# Recognizing an acidic helix on a DUF4276 family protein

This site on a DUF4276 family protein from an Acidobacteriota bacterium poses a problem of mixed chemistry. An exposed helix carries acidic side chains among alanines and neutral polar residues, and a neighboring loop adds a small hydrophobic patch. A binder must cover the nonpolar surface while compensating polar groups for the water they lose.

Target sequence: MSGVNITLLCEDSQTDAFVRRFLRRRNFRGRDIRTLPLPAGNQSGEQWVRERYPTELKALRTRQRAYLLVVTDADVLSTETRRAQLEAACDEKQIPPRDDDDPVLVIVPRRNIETWLTYLGGTEVDEDTTYPRLRRERDCAAPAAELYRMCQEAQRLDEGAPPSLREACDEYGKLQR

The starting design is a helical minibinder of 75 residues: QITDEEFEAIERIARRIDQVIQQALERLQSSPGGSKRDRQAIEKVALKLFKRRREFYKFAFIYRRQKRKKRRRRR

Structure prediction before any mutation:
């Protein structure tokens, strides 16, 4: 029985761990989630994702029953600017930018994903402050469960939620089960 | 109609614009202590430039496709 496959393009192992745990709750099996190689320690994760994205979008268009999930932090820039940089990378390689028919999810934490992890752990946050990484990747399980509860079960975020997390919940709605 | 040389020169300019935009955005990320207002203004300009030069890349795609078709027809 064919499943739906997800290609995950992201900046680091914490993001991979968090996203995988969320997807497992959405009933995607671990074997159906393929994370592309992560950048080397001396390489910008944002640049790696941006430079790899056009090739992966082109490849996605030849597949059936597949999604491309892109996760990249906006850092000090706006989420709109980060998305525009991904589009610009496609333009440079003369690969048509994504459209509504492409099974692509673009997830952009405003500052970085630690803001979301802290919020999902029960702490009030803002998108201009830096928050610590989780101590261990397995600690992503509770935030991932909370994200599933808020985005999929309750479909409601409170007023304190990072705006970029609301954008992400909307984007995750593109996944069909 | 433009020549192939003129087309290539225009394409080189569009790519230079992309490089300048990316360098400016990277500098904003490397030096976050600047004014928030100035950062937002630079982002707004960058977004406009991405949109405007996108039209050239659309033209470039069509131009190259038409050149391939002319070579195939044999005249």
């Amino acid at each position: 029985m064919s499943g739906v496959n997800i290609t995950l393009l992201c900046e680091d192992s914490q993001t991979d761990a968090f996203v995988r745990r969320f997807l497992r709750r959405r009933n995607f099996r671990g074997r159906d989630i393929r994370t592309l190689p992560l950048p080397a320690g001396n390489q910008s994760g944002e640049q790696w994702v941006r430079e790899r994205y056009p090739t992966e979008l082109k490849a996605l268009r030849t597949r059936q029953r597949a999604y491309l999930l892109v996760v990249t932090d906006a850092d000090v820039l706006s989420t709109e600017t980060r998305r525009a940089q991904l589009e610009a990378a496609c333009d440079e390689k003369q690969i048509p930018p994504r459209d509504d028919d492409d099974p692509v999810l673009v997830i952009v934490p405003r500052r970085n994903i630690e803001t979301w992890l802290t919020y999902l752990g029960g702490t009030e946050v803002d998108e201009d402050t830096t928050y610590p990484r989780l101590r261990r990747e397995r600690d992503c399980a509770a935030p991932a469960a909370e994200l599933y509860r808020m985005c999929q079960e309750a479909q409601r975020l409170d007023e304190g939620a990072p705006p970029s997390l609301r954008e992400a919940c909307d984007e995750y709605g593109k996944l069909q089960r | 109609q433009i020549t192939d040389e003129e087309f290539e020169a225009i394409e080189r300019i569009a790519r230079r614009i992309d490089q300048v935009i990316q360098q400016a955005l990277e500098r904003l990320q490397s030096s976050p202590g600047g004014s928030k207002r100035d950062r937002q203004a630079i982002e707004k300009v960058a977004l406009k430039l991405f949109k405007r030069r996108r039209e050239f890349y659309k033209f470039a795609f069509i131009y190259r496709r038409q050149k391939r078709k002319k070579r195939r027809r044999r005249r």

All structures and binding effects described here are computed predictions rather than measurements. Each candidate introduces mutations into the working design, the best binder so far, and is compared with it.

## 1. Candidate R54H

R54H, in the binder's second helix, is expected to reduce affinity. Arginine forms salt bridges with target E87 and D91, whereas histidine rests against target P97. Binder E11 also loses its hydrogen bond to target Q94. In this setting, the new packing apparently fails to repay the lost polar contacts.

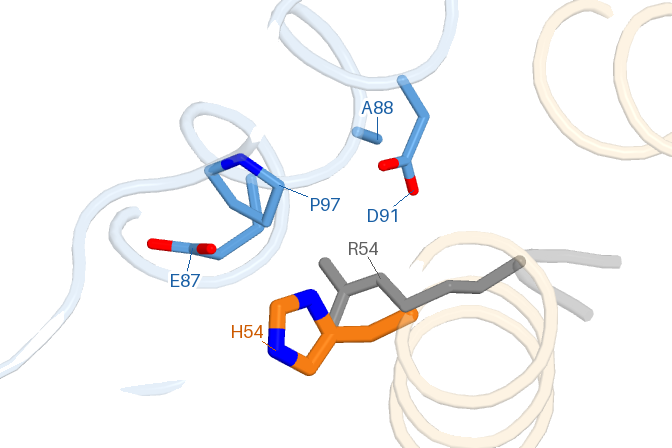
R54H near target E87, D91 and P97, with the old side chain gray, the new one orange and target residues blue. Throughout, dashed lines are the polar contacts of just the one model drawn; the discussion ignores those that don't recur across predictions.

## 2. Candidate D18S, L25I, Q29K, R53H

With D18S, L25I, Q29K and R53H, the modelled interface deteriorates sharply. Beforehand, binder L25 lies against target L77, T81 and Q85, binder Q29 hydrogen-bonds to target R82, and binder R53 pairs with target D91. Disturbing these may outweigh any relief from removing the D18 charge beside target E92, but the candidate cannot be placed reliably.

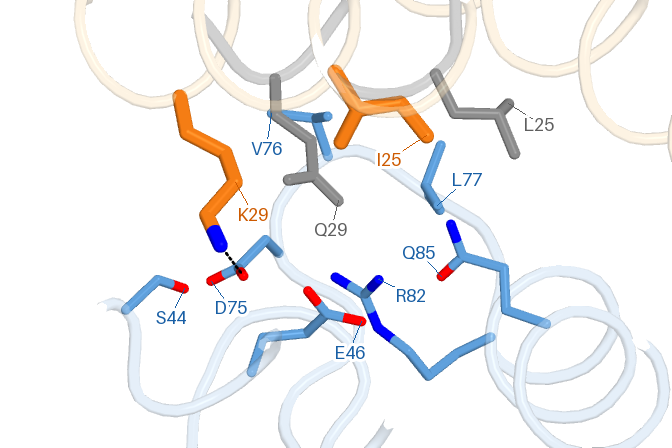
Q29K and L25I beside target V76, L77, R82 and Q85.

## 3. Candidate L25I, E43D, F50Y, R64F

Together, L25I, E43D, F50Y and R64F are predicted to stabilize the complex. On the second helix, Y50 keeps the ring's packing against target A84, Q85 and A88, reaches target T81, and adds a hydrogen bond to Q85. The shorter D43 gives up packing against target L77 but preserves hydrogen bonds to target T81 and S78, including the latter's backbone.

Other contacts weaken: I25 only grazes target L77 and Q85, and F64 loses arginine's hydrogen bond to target Q94. The tyrosine hydroxyl and compact aspartate are plausible contributors, though neither is tested alone. All four mutations enter the working design.

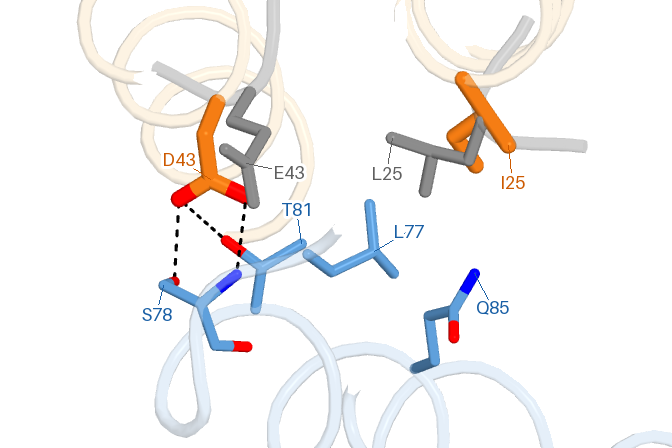
E43D and L25I with target L77, S78, T81 and Q85.

## 4. Candidate L28M, Q29M, P32S, R39Y

The combination of L28M, Q29M, P32S and R39Y is expected to reduce affinity greatly. Binder L28 and, lightly, loop residue P32 touch target V76. Their replacements lose that contact, which passes to M29 and Y39. Although tyrosine removes a positive charge near target R110, binder Y50 leaves target T81 and binder R53 loses its salt bridge to target E92. Repacking this end may unsettle the rest.

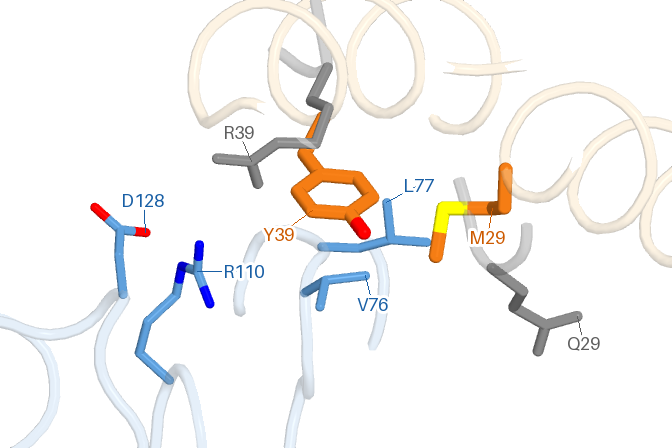
R39Y and Q29M among target V76, L77, R110 and D128.

## 5. Candidate K36R

K36R leaves predicted affinity essentially unchanged. Lysine, early in the second helix, forms a salt bridge with target D128, which arginine merely brushes. The pair seems to contribute little, and the working design keeps K36.

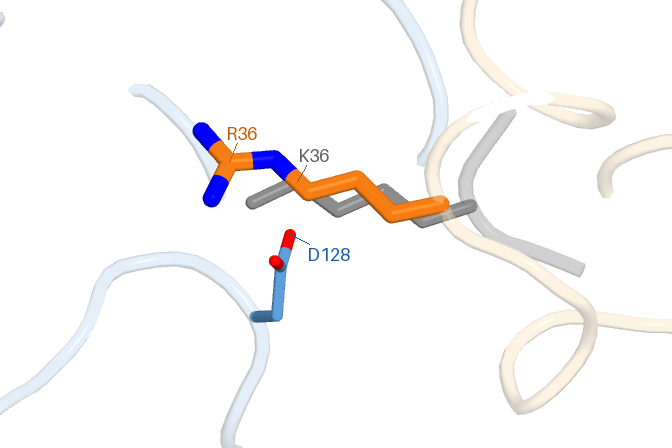
K36R next to target D128.

## 6. Candidate F64E

F64E is predicted to destabilize the complex. Both side chains, far along the second helix, make only marginal contact with target Q94, so the contacts do not explain the loss. Added negative charge may be unwelcome near this acidic site.

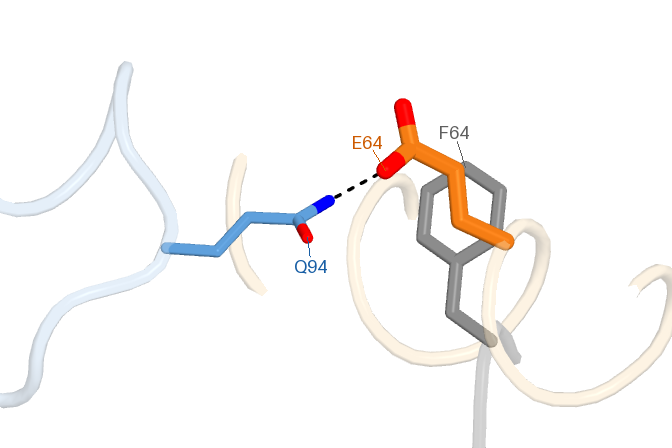
F64E beside target Q94.

## 7. Candidate R39E, D43T, L47D, R54Y

Under R39E, D43T, L47D and R54Y, the modelled interface deteriorates severely, and no dependable binding geometry emerges. The mutations remove the carboxylate that bonds to target S78 and T81 and the arginine paired with target E87 and D91. They also put an acid where L47 meets target E80, inviting repulsion. Any benefit from reversing the charge near target R110 appears overwhelmed.

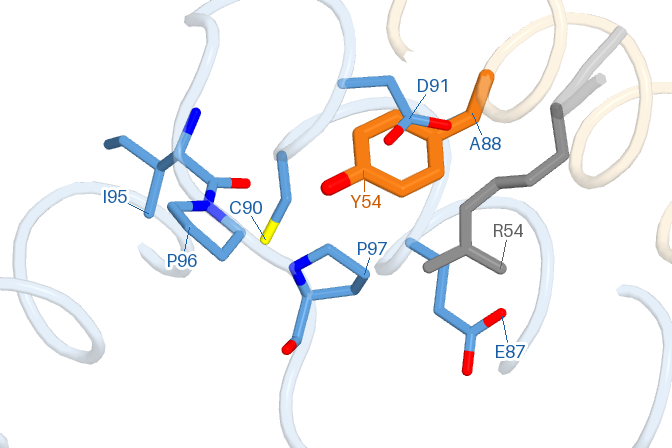
R54Y, with the candidate superimposed on the earlier design's pose, near target E87, D91 and P97.

## 8. Candidate Q29M, L47I, R53K, R54K

Q29M, L47I, R53K and R54K are expected to reduce affinity steeply, leaving the binder's placement uncertain. Binder Q29 has only a glancing contact with target V76 to lose. The lysines preserve charge but may not reproduce the arginines' reach toward target E87, D91 and E92, while isoleucine's branching could alter packing against target E80. These effects cannot be separated.

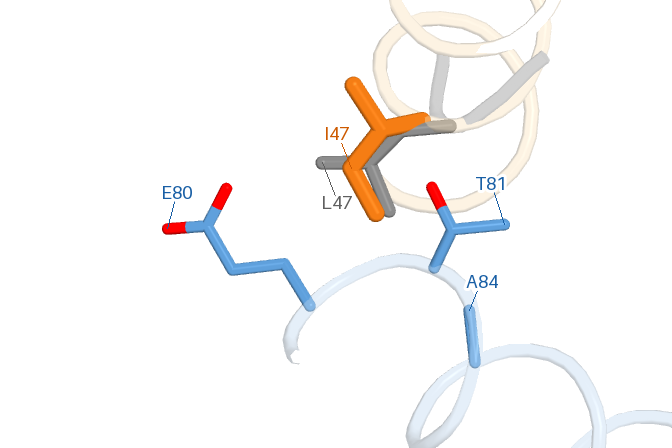
L47I with target E80, T81 and A84.

## 9. Candidate K36M

The modelled interface holds steady with K36M. Methionine keeps a long side chain but cannot form lysine's salt bridge to target D128. Exposed ion pairs often gain little over hydration, which may explain the indifference.

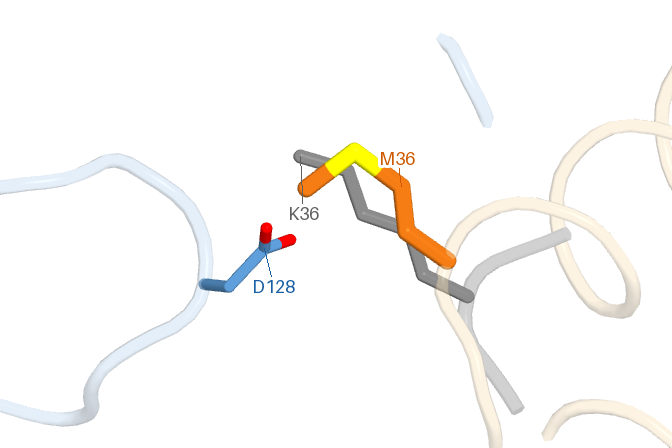
K36M near target D128.

## 10. Candidate K36E

K36E has no appreciable effect on predicted stability. Glutamate turns the salt bridge with target D128 into an encounter between like charges. Tolerance of positive, neutral and negative residues suggests that position 36 carries little of the interface. Lysine stays.

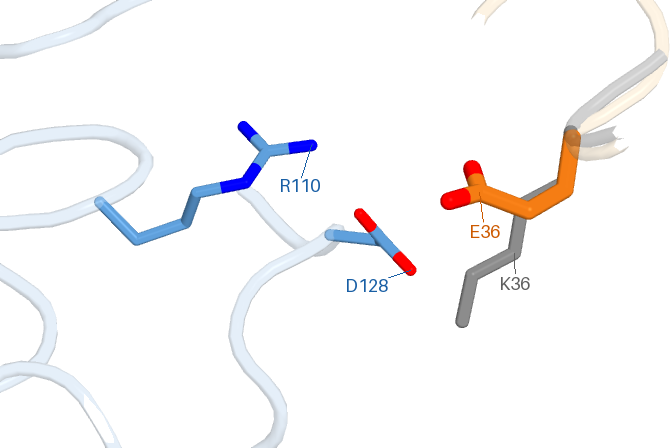
K36E with target R110 and D128.

## 11. Candidate L28I, D43N, L47Q, Y50V

Introducing L28I, D43N, L47Q and Y50V is predicted to destabilize the complex greatly. The new contacts cannot be assigned with confidence. Valine is probably too small to replace tyrosine across target T81, A84, Q85 and A88, and asparagine removes the charge facing target S78. The leucines that meet target V76 and E80 change too, so the cause remains open.

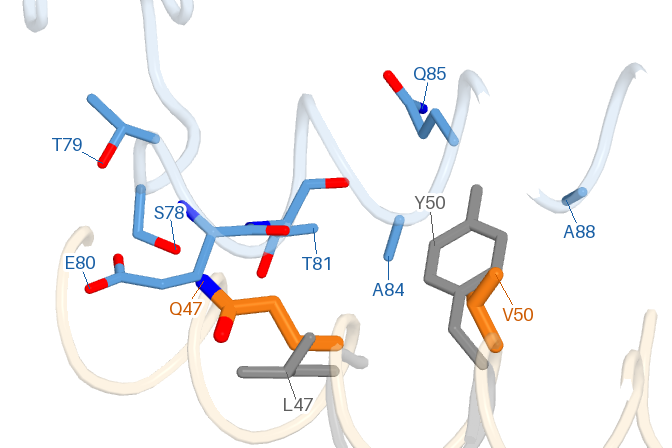
Y50V and L47Q, with the candidate overlaid on the earlier design's pose, near target E80, T81, A84, Q85 and A88.

## 12. Candidate L28I, K36M, D43E, R54K

L28I, K36M, D43E and R54K make the modelled interface deteriorate markedly. I28 and E43 add packing against target L77, and glutamate retains aspartate's hydrogen bonds. However, K54 pairs only with target E87, abandoning D91 and P97, while binder Y50 loses its packing with target T81 and its hydrogen bond to Q85. Extra contact at the loop seems a poor exchange for these losses.

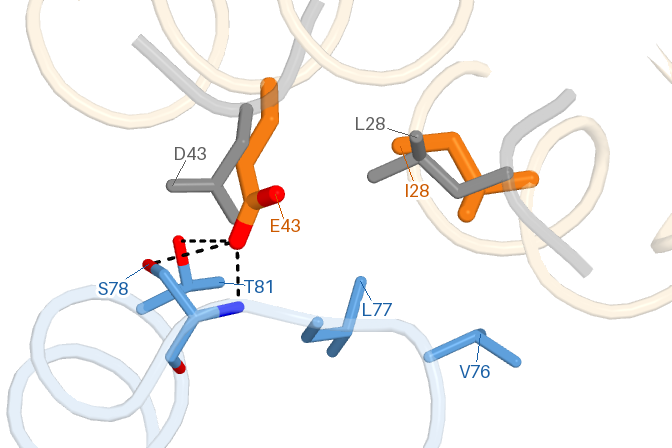
D43E and L28I beside target V76, L77, S78 and T81.

## 13. Candidate R54H

R54H, made in the present working design, is expected to enhance affinity. Histidine gives up the salt bridges to target E87 and D91 but hydrogen-bonds to D91 and stays against P97. Binder F7 gains packing with target E92 and Q94.

The same mutation is unfavorable in candidate 1, where that hydrogen bond is absent. The mutations adopted since then may position histidine more suitably. H54 joins the working design.

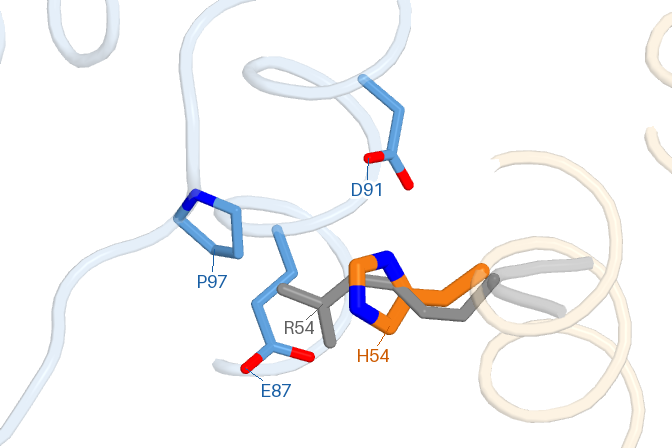
R54H with target E87, D91 and P97.

## 14. Candidate A60Q

With A60Q, the modelled interface deteriorates. Neither residue at this second-helix position makes lasting contact with the target, so direct contacts offer no explanation. Binder F7 loses its packing against target E92 and Q94, suggesting an indirect shift.

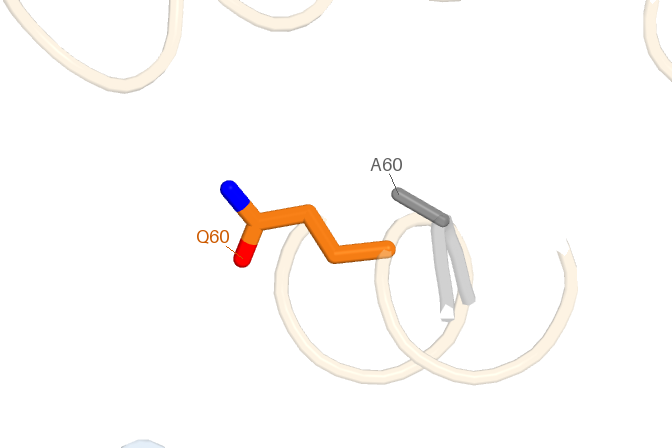
A60Q, with the old binder overlaid on the new pose and no target residue close enough to draw.

## 15. Candidate F61R

F61R is predicted to destabilize the complex substantially. Phenylalanine lies against target Q94, whereas arginine forms a salt bridge with target D91, and binder F7 again loses its contacts. Aromatic packing at this end appears more valuable than another ion pair.

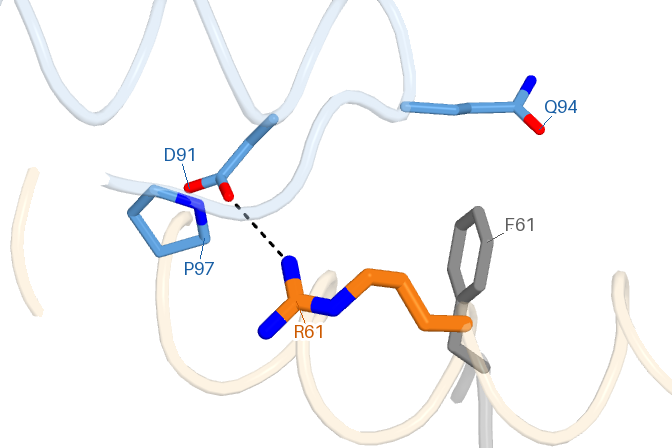
F61R near target D91, Q94 and P97.

## 16. Candidate Q19A

Q19A is expected to leave affinity about the same. Neither glutamine nor alanine at this first-helix position steadily engages the target, consistent with the neutral result. Q19 is retained.

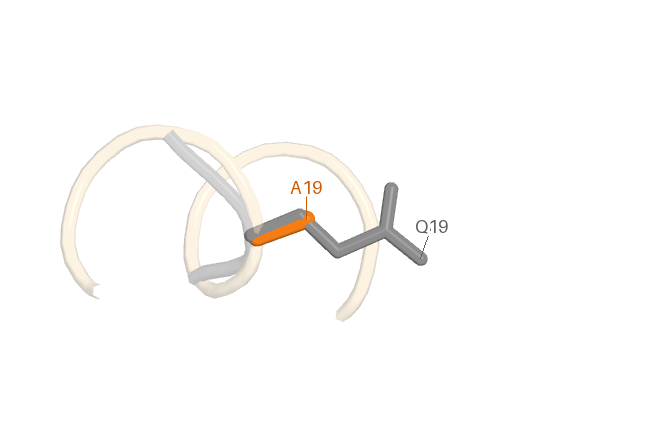
Q19A, with no target residue near enough to show.

## 17. Candidate E11M, K36M, L47F, R53G

After E11M, K36M, L47F and R53G, the modelled interface deteriorates drastically, with no trustworthy bound arrangement. Glycine cannot supply R53's salt bridge to target E92 or its hydrogen bond to the target A88 backbone, and it may weaken the helix. Phenylalanine could crowd target E80 and T81. The other mutations seem less suspect, since E11 scarcely reaches target E92 and K36M alone is neutral in candidate 9.

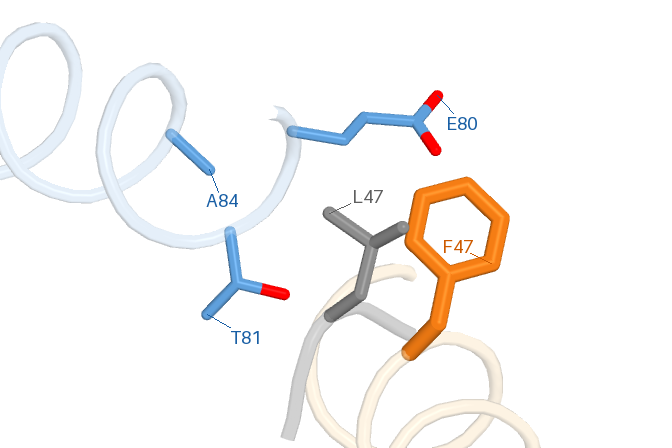
L47F, with the candidate superimposed on the earlier design's pose, beside target E80, T81 and A84.

## What the target wants from a binder

The best design is candidate 13, whose L25I, E43D, F50Y, R54H and R64F mutations are together expected to enhance affinity greatly over the start. Its interface is modelled with confidence.

Final sequence: QITDEEFEAIERIARRIDQVIQQAIERLQSSPGGSKRDRQAIDKVALKLYKRRHEFYKFAFIYFRQKRKKRRRRR

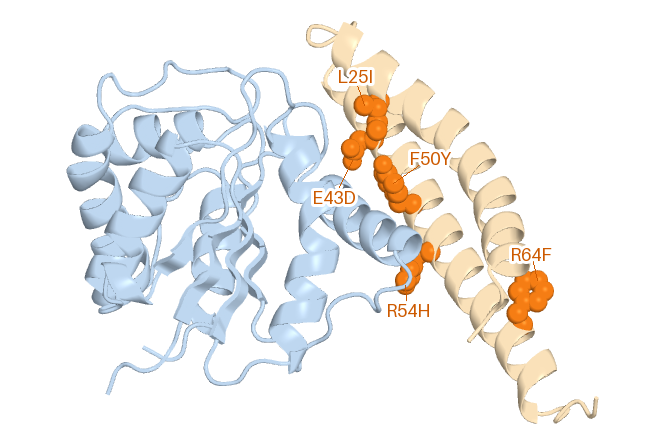
The final complex, with the target pale blue, the binder pale orange and side chains that differ from the start as orange spheres.

The predictions favor an interface carried by the binder's second helix. They place a short carboxylate at 43 against target S78 and T81, leucine at 47 against target E80 and T81, and tyrosine at 50 across target A84 and A88, hydrogen-bonded to Q85. Arginine at 53 engages target E92 and the A88 backbone. These preferences rest on contacts and combined mutations.

Single mutations support histidine at 54, provided it can hydrogen-bond to target D91, and phenylalanine at 61 against target Q94, which binder F7 also meets. Position 36 tolerates varied charge, and 19 accepts alanine.

The predictions disfavor glutamine at 60, arginine at 61, glutamate at 64 and combinations that strip the central contacts. Although the site is acidic, they suggest that a salt bridge is not worth adding at the expense of well-fitted packing and hydrogen bonds.